Interviewer: The target is large ribosomal subunit protein bL9 from Cytophagales, possibly just one domain of it.

Its sequence is MEIILKTDIKGLGYKNDLVDVKPGYGRNYLIPQGYAVLATSSNKKILAENIKQAAHKAEKLKADAEALAAKLADVTLEIKAKIGETGKIFGKVTTLQISDALAAQGFDIDRKKISINTPVEGAGEFSAEVDLHREVKTDVKFVVVAE

The starting binder is GPNVKSKYFVDEDGYFNLILEIDGDIMGVQIKMKDKDKELDDEKVEEIIKETVKIYEENGVDAAYNYLYERLKELLQ

The two are predicted to dock like this:
């Protein structure tokens, strides 16, 4: 069955995407939970008109995200961690720590928009991916140092 | 801890279907099972979900989704 997403769903798509799913998944979970609506011709027409009317705002949002990405490219965060004698970290570097470090630099970025895609197992230089917009993703550098 | 909601089932066509919500981030998985008559190991599924939540807290939604999908694929195929 073809559905229109009402929210972002990792693994299926973004809000307003047209996706095809098994009927049971759509009718029994996605639609009743409010995550999607059936992609009827009426709902497709409403979607297309809503996208058209929002086009100028969408362009501004993307441009703002690109400007923020450019600013983040010049930033290196410092993350303090407990490091043992072998150079291994006790615990893990979290997205909350990255978000807090960004806030200390004046960037208000929700930890839900931050991903650490490689294991951080010791001191060194690393990057976190920041999801600023559907079309704008950027890396933010951070260094892990001993407390 | 994070607010976690999960639901999963195997449909008549042999697809494993899952929705996992963690603090408002939603992950959806559909995996065709290799053997649709194979009994689903709910204990392993719940273990994978529990570890997925840990990865979400530490590394974010993309890392969590990749872990969730790959481990479920290994279990189901």
């Amino acid at each position: 069955m073809e559905i229109i997403l009402k929210t972002d769903i990792k693994g299926l798509g973004y809000k307003n995407d047209l996706v095809d799913v098994k009927p049971g998944y759509g009718r029994n979970y996605l639609i009743p939970q409010g995550y999607a609506v059936l992609a009827t011709s009426s709902n497709k027409k409403i979607l297309a008109e809503n996208i058209k009317q929002a086009a100028h705002k969408a362009e501004k949002l993307k441009a703002d995200a690109e400007a923020l990405a450019a600013k983040l490219a010049d930033v290196t965060l410092e993350i303090k961690a407990k490091i043992g004698e072998t150079g291994k970290i006790f615990g893990k570097v979290t997205t909350l720590q990255i978000s807090d470090a960004l806030a200390a630099q004046g960037f208000d970025i929700d930890r839900k928009k931050i991903s650490i895609n490689t294991p951080v197992e010791g001191a060194g230089e690393f990057s976190a991916e920041v999801d600023l917009h559907r079309e704008v993703k950027t890396d933010v550098k951070f260094v892990v140092v001993a407390e | 801890g994070p607010n976690v909601k999960s639901k999963y089932f195997v449909d008549e066509d042999g697809y494993f279907n899952l929705i996992l919500e963690i603090d408002g981030d939603i992950m959806g998985v559909q995996i065709k099972m290799k053997d649709k008559d194979k009994e689903l190991d709910d204990e392993k599924v719940e273990e994978i979900i529990k570890e997925t939540v840990k990865i979400y807290e530490e590394n974010g939604v993309d890392a969590a989704y990749n872990y969730l999908y790959e481990r479920l694929k290994e279990l189901l195929q």

Designer: Every structure and change in binding here is a computer prediction, not a lab measurement.

Interviewer: What happens to affinity when M27I is introduced into the binder's third strand?

Designer: The starting design has no reliable placement on the target, so Met27 has no known partners. Predicted affinity holds about steady. The mutant is equally hard to place, and the start remains the running best.

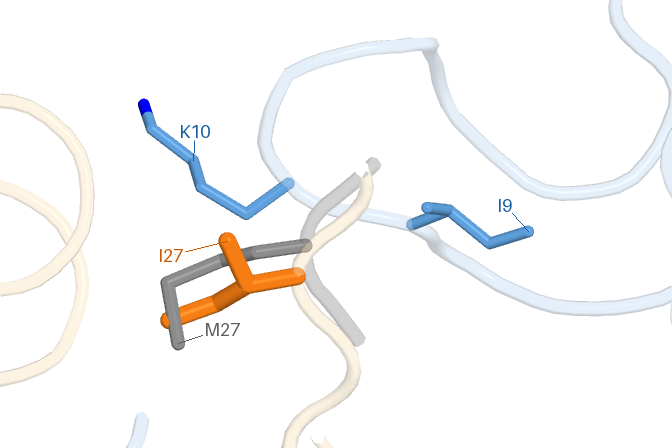
M27I near target Ile9 and Lys10, with the old side chain gray, the new one orange and target residues blue. Dashes in these pictures mark polar contacts in a single prediction; the discussion ignores those that don't recur across predictions.

Interviewer: Any binding benefit from M27L/D42E, which pairs that site with one in the first helix?

Designer: Neither old residue has contacts I can trust. No real benefit or harm is predicted. These conservative swaps leave the binding mode unresolved, and neither is kept.

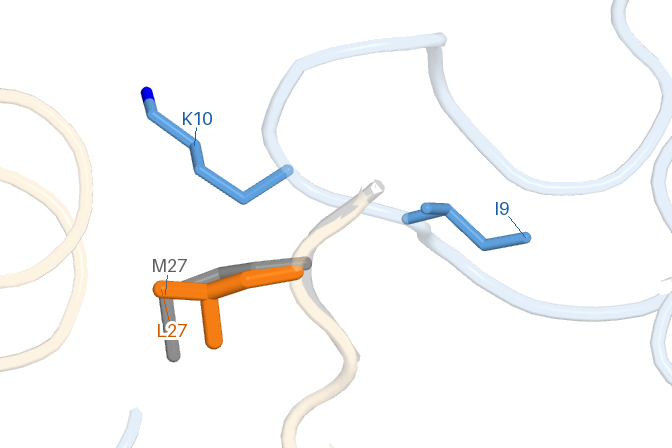
M27L near target Ile9 and Lys10.

Interviewer: Characterise the effect of D62Q, in the second helix.

Designer: Asp62 also lacks known partners. The effect is strongly favourable: predicted binding improves greatly, making this the running best. The binder now settles into place, with Gln62 hydrogen-bonding to target Lys10, making a backbone hydrogen bond with Ser115 and resting against Asn117. Target Glu129 is nearby, so a longer, neutral side chain may reach these partners while avoiding charge repulsion.

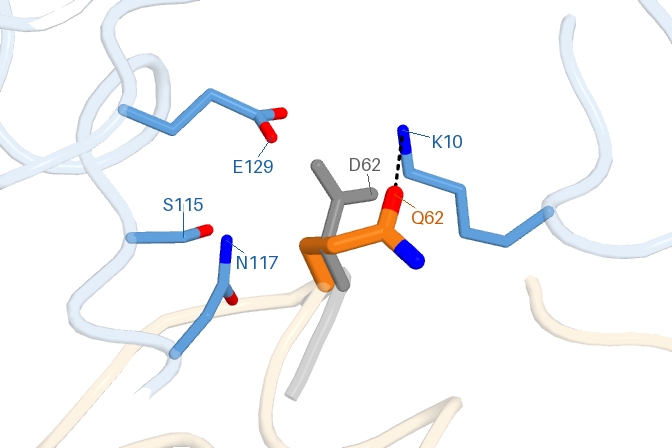
D62Q with target Lys10, Ser115, Asn117 and Glu129.

Interviewer: What does I26L/E58D do to affinity?

Designer: Binder Ile26, in the third strand, touches target Thr7, Ile9 and Tyr35 and pairs backbones with Lys10. Binder Glu58, in the first helix, touches target Lys92 and pairs backbones with Thr95. Predicted affinity rises, and both mutations join the running best. Leu26 keeps the same partners, while Asp58 adds a salt bridge to Lys92 and contact with Thr94. This mutant alone can't tell us which mutation helps.

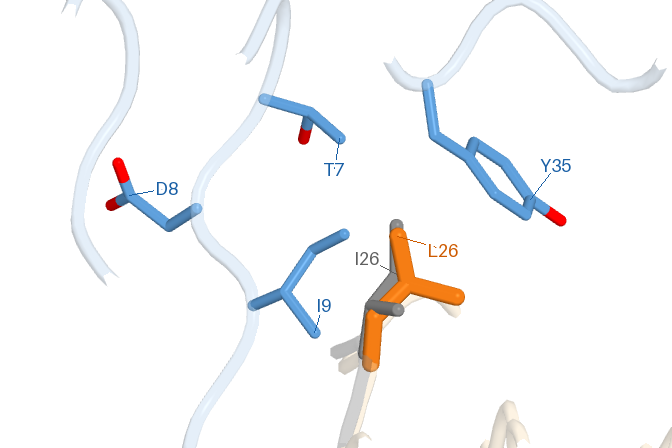
I26L with target Thr7, Asp8, Ile9 and Tyr35.

Interviewer: Is anything gained from L26I/Q62N?

Designer: Binder Leu26 lies against target Thr7, Ile9 and Tyr35, while Gln62 links target Lys10, Ser115 and Asn117. No, the pair is a predicted liability and is dropped. Ile26 keeps those contacts. Asn62 hydrogen-bonds to Lys10, Ser115 and Glu129 but loses Asn117, and binder Val61 leaves Lys10. The shorter amide may fit less well despite its hydrogen bonds, though either mutation could be responsible.

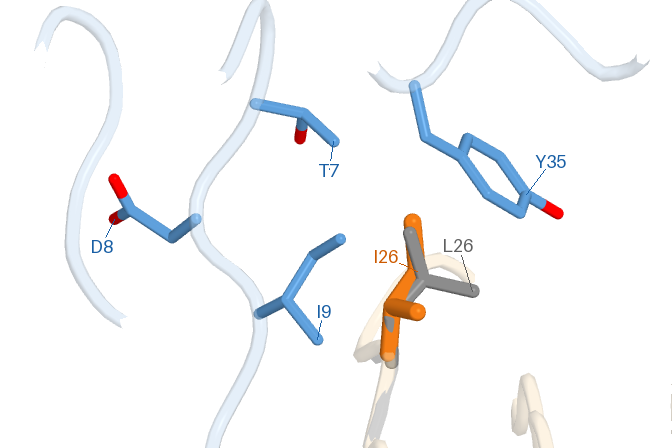
L26I with target Thr7, Asp8, Ile9 and Tyr35.

Interviewer: How would you describe the effect of V61K/Q62D?

Designer: Both old residues sit in the second helix against target Lys10, with Gln62 also reaching Ser115 and Asn117. It's unfavourable: predicted binding suffers, so neither is kept. Asp62 forms a salt bridge with Lys10 but sits close to the target's negative Glu129, and Lys61 puts a positive charge beside Lys10. Either repulsion could outweigh the bridge. Binder Leu26 and Asp58 also lose touch with target Thr7 and Thr94, respectively.

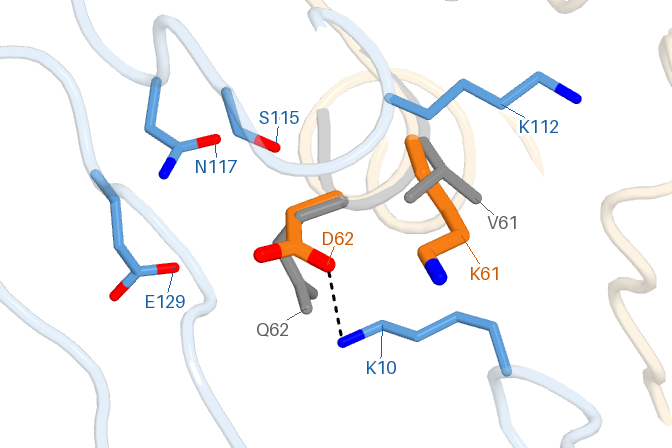
V61K/Q62D with target Lys10, Lys112, Ser115, Asn117 and Glu129.

Interviewer: Where does affinity go with M27P?

Designer: In the running best, binder Met27 leans against target Lys10. Predicted affinity falls sharply, and we keep methionine. The mutant has no dependable placement. Proline lacks a backbone NH and restricts the chain's shape, so it probably distorts the strand that pairs with the target.

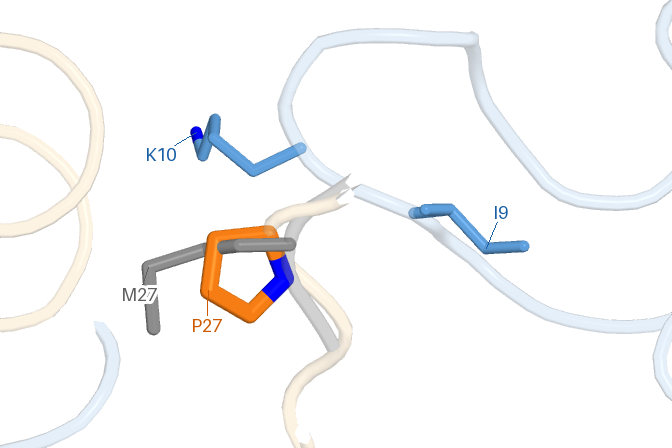
M27P laid onto the earlier design's pose, with target Ile9 and Lys10.

Interviewer: Does binding benefit from G24M?

Designer: Binder Gly24 sits in the loop before that strand, with no lasting hold on the target. No, it's a severe predicted liability and is discarded. The binding mode becomes uncertain. Lost side-chain contacts can't explain that, but glycine allows backbone angles that other residues resist, and this turn may need them.

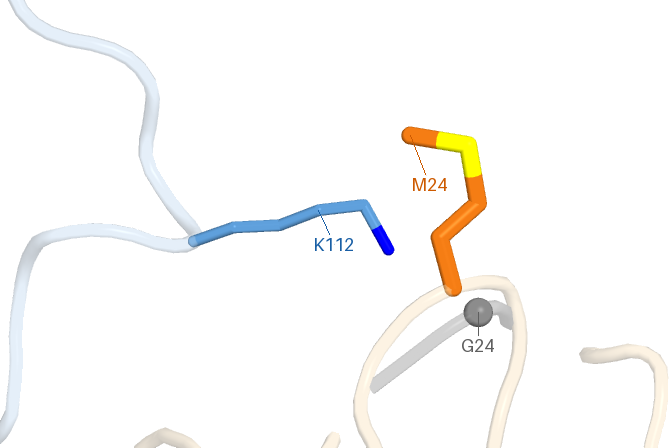
G24M near target Lys112.

Interviewer: Characterise the effect of D23A, next door.

Designer: Binder Asp23 makes a backbone hydrogen bond with target Lys112. The effect is unfavourable: modelled binding weakens, so aspartate stays. Ala23 retains that bond, and binder Gln30 even gains one to the backbone of target Lys22, so the contacts don't explain the loss. Aspartate may stabilise the turn or suit the positive charge nearby.

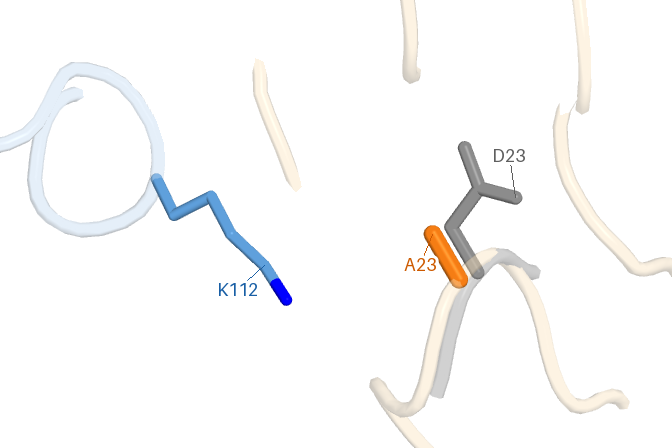
D23A with target Lys112.

Interviewer: What happens to affinity with Y15A/G60E?

Designer: Binder Tyr15, in the second strand, rests on target Lys22. Gly60, between the helices, just grazes target Thr95, Ile114 and Ser115. Predicted affinity drops steeply, and both mutations are rejected. The mutant can't be placed with confidence. Alanine removes an aromatic surface, while glutamate may crowd a close approach or strain the loop. I can't separate those effects.

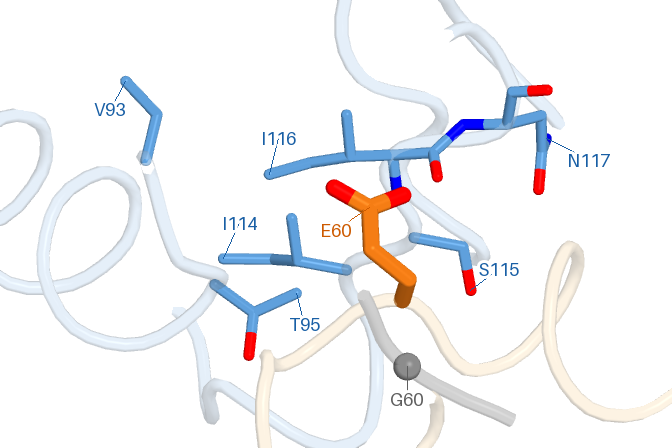
G60E laid onto the earlier design's pose, with target Val93, Thr95, Ile114, Ser115, Ile116 and Asn117.

Interviewer: Any benefit from K7R/Q62N?

Designer: Binder Lys7, in the first strand, touches target Tyr29 and shares a backbone hydrogen bond with it. Gln62 holds target Lys10, Ser115 and Asn117. None: the pair is predicted to hurt and isn't kept. Arg7 still touches Tyr29 but loses the bond. Asn62 hydrogen-bonds to Lys10 and Glu129 and again loses Asn117. Hydrogen bonds from binder Glu21 to Tyr35 and Ala63 to Asn117 also disappear. Asparagine may be too short, but again it isn't the only change.

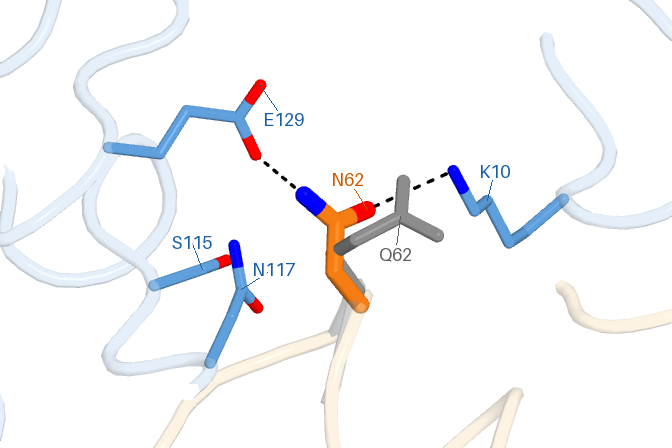
Q62N with target Lys10, Ser115, Asn117 and Glu129.

Interviewer: How does E21G affect binding?

Designer: Binder Glu21, in the second strand, hydrogen-bonds to target Tyr35. Very unfavourably: predicted binding suffers badly, so glutamate stays. Gly21 makes no consistent contact, binder Leu26 leaves target Thr7, and Gln62 no longer nestles against Lys10. Glycine removes an acceptor for the tyrosine's hydroxyl and probably loosens the strand too.

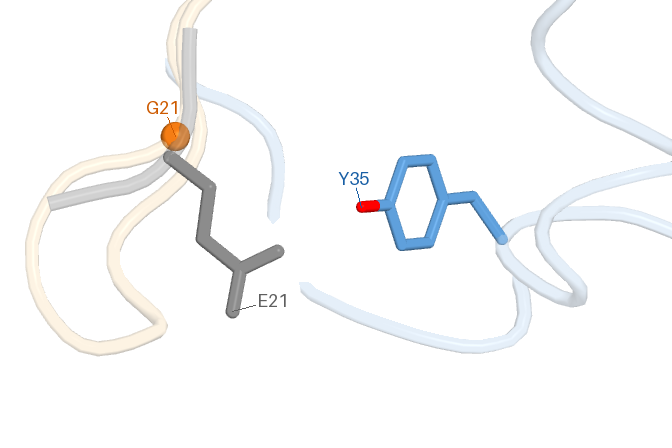
E21G with target Tyr35.

Interviewer: What does V29Y/D58S do to affinity?

Designer: Binder Val29, in the third strand, has a backbone hydrogen bond with target Tyr25. Asp58 has its salt bridge to target Lys92, contact with Thr94 and backbone bond with Thr95. Predicted affinity is roughly unchanged, so the running best stands. Tyr29 only brushes Tyr25. Ser58 hydrogen-bonds to Lys92 and keeps the Thr95 bond, while binder Asn59 gains a bond to the backbone of target Ile116. The salt bridge may be replaceable, or the mutations may offset each other.

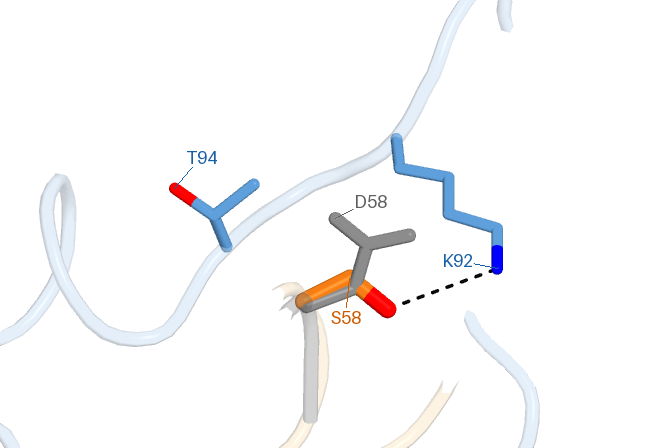
D58S with target Lys92 and Thr94.

Interviewer: Is there a binding benefit from D58P?

Designer: That replaces the same aspartate beside target Lys92, Thr94 and Thr95. Neither benefit nor harm is predicted, and Asp58 stays. Pro58 touches Lys92 and Thr94 and keeps the Thr95 backbone bond, while binder Asn59 trades packing against target Ile116 for a hydrogen bond to its backbone. The salt bridge appears dispensable when a compact residue preserves the fit.

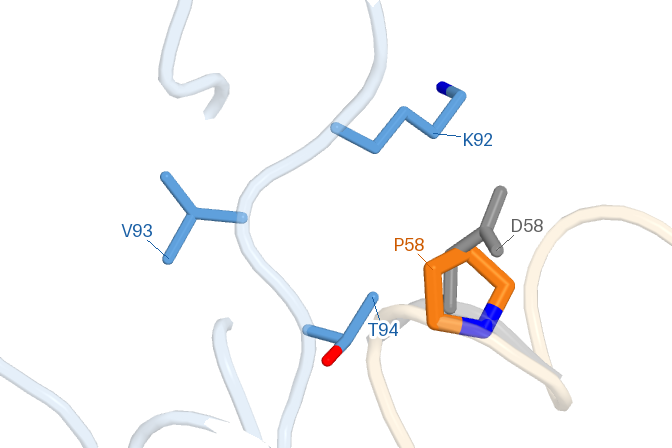
D58P with target Lys92, Val93 and Thr94.

Interviewer: Characterise the effect of K7Q.

Designer: Binder Lys7 lies against target Tyr29, with that backbone hydrogen bond. It's neutral: predicted binding is essentially unaltered, and the running best stays. Gln7 loses the bond but still rests on the ring, suggesting that neither the bond nor the positive charge is essential.

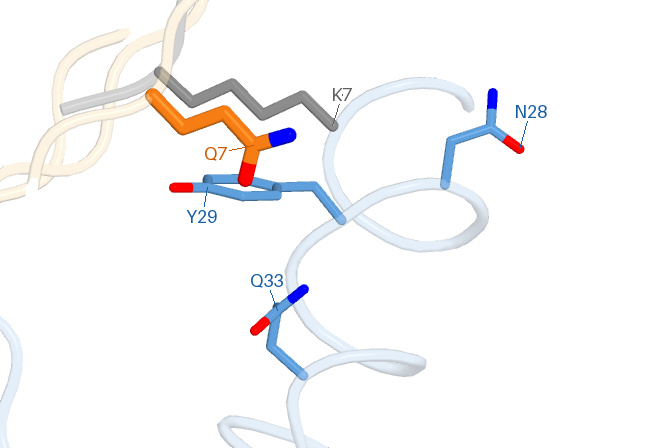
K7Q with target Asn28, Tyr29 and Gln33.

Interviewer: What happens to affinity when D58L goes in?

Designer: Binder Asp58 meets target Lys92 and Thr94 and bonds to the Thr95 backbone. Predicted affinity falls, so the mutation is dropped. Leu58 keeps only the backbone bond, though binder Asn59 gains one to target Val93. Since proline is tolerated, lost charge alone is an unlikely cause. Leucine's bulkier, greasy side chain probably fits this polar patch poorly.

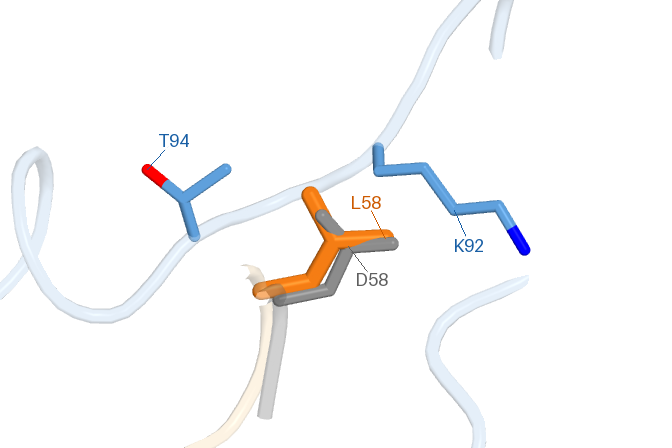
D58L with target Lys92 and Thr94.

Interviewer: Any gain from K32L/Q62D?

Designer: Binder Lys32, in the third strand, has no regular target partner, while Gln62 spans target Lys10, Ser115 and Asn117. None, it's a major predicted liability, and both are discarded. Leu32 finds no partner either. Asp62 retains only a salt bridge with Lys10, and binder Glu21 loses its bond to target Tyr35. Aspartate again seems a poor substitute for glutamine, though Leu32 may contribute indirectly.

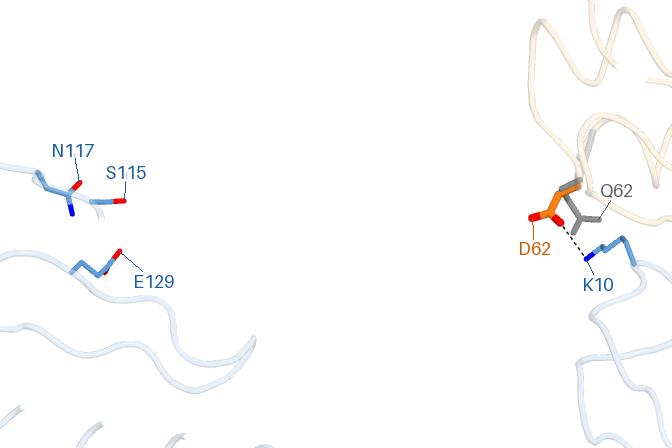
Q62D with target Lys10, Ser115, Asn117 and Glu129.

Interviewer: How does binding respond to V29L?

Designer: Binder Val29 shares a backbone hydrogen bond with target Tyr25. Favourably: predicted binding improves, and this becomes the running best. Leu29 keeps that bond, and the gains appear elsewhere. Binder Phe9 meets target Tyr25, Asp13 meets Lys22, and Gln30 meets Val21, although Leu26 leaves Thr7. Leucine may subtly reposition the binder's sheet so that its neighbours fit better.

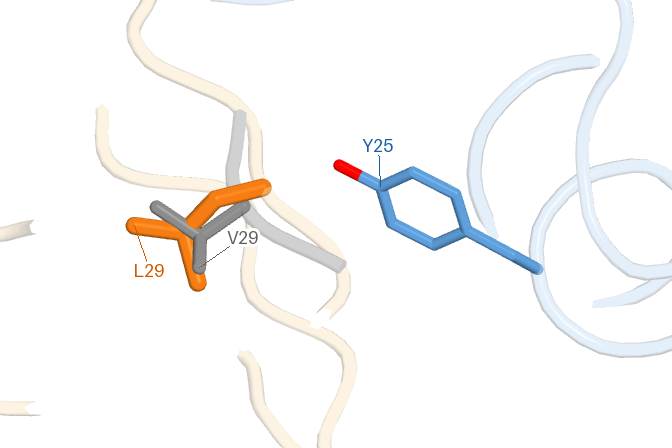
V29L with target Tyr25.

Interviewer: What happens to affinity with L26I on its own?

Designer: Binder Leu26 now touches target Ile9 and Tyr35 and pairs backbones with Lys10. Predicted affinity falls, so leucine stays. Ile26 has the same partners, so the contacts offer no explanation, but branching next to the backbone may fit less comfortably. This suggests that leucine contributes to the earlier predicted gain from I26L/E58D.

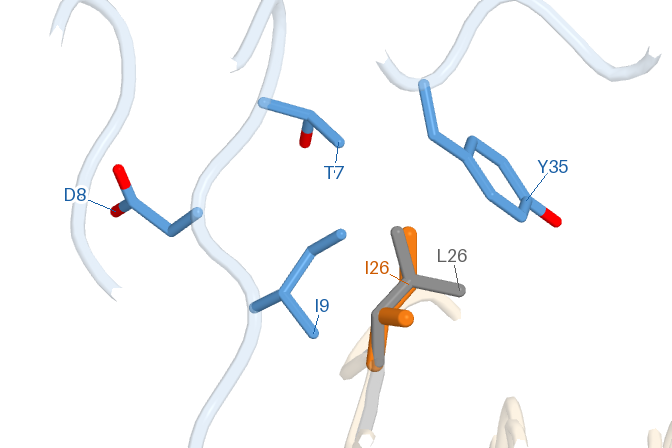
L26I with target Thr7, Asp8, Ile9 and Tyr35.

Interviewer: Which design comes out best overall?

Designer: The one carrying I26L/V29L/E58D/D62Q. It has a confidently modelled interface and is predicted to bind far better than the start.

Its sequence is GPNVKSKYFVDEDGYFNLILEIDGDLMGLQIKMKDKDKELDDEKVEEIIKETVKIYEDNGVQAAYNYLYERLKELLQ

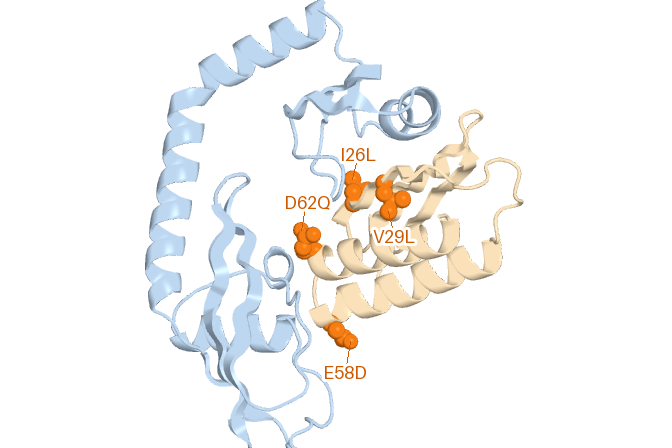
The whole final complex, with the target pale blue, the binder pale orange and side chains that differ from the start as orange spheres.

Interviewer: What does this target want from a binder?

Designer: The predictions favour gripping target Lys10 from two directions. The binder's third strand pairs with its backbone through Leu26 and Gly28, while the second helix meets it through Val61, Gln62 and Tyr65. At binder position 62 they favour glutamine, a long, neutral amide that also reaches target Ser115 and Asn117. Every mutant that replaces it with aspartate or asparagine fares worse, though each carries a second mutation.

They favour leucine at binder position 26, against target Ile9 and Tyr35, and at 29, beside target Tyr25, along with Glu21 to hydrogen-bond to Tyr35. The binder's aromatic Phe9 and Tyr15 cover target Tyr25, Tyr29 and Lys22, though neither is changed on its own. Binder position 58 suits a compact residue beside target Lys92 and Thr94, with charge apparently optional.

They argue against leucine at 58, proline at 27, glycine at 21, and disturbing the turn at Asp23 and Gly24. On this target, a residue's fit and its effect on the backbone seem to matter more than an extra salt bridge.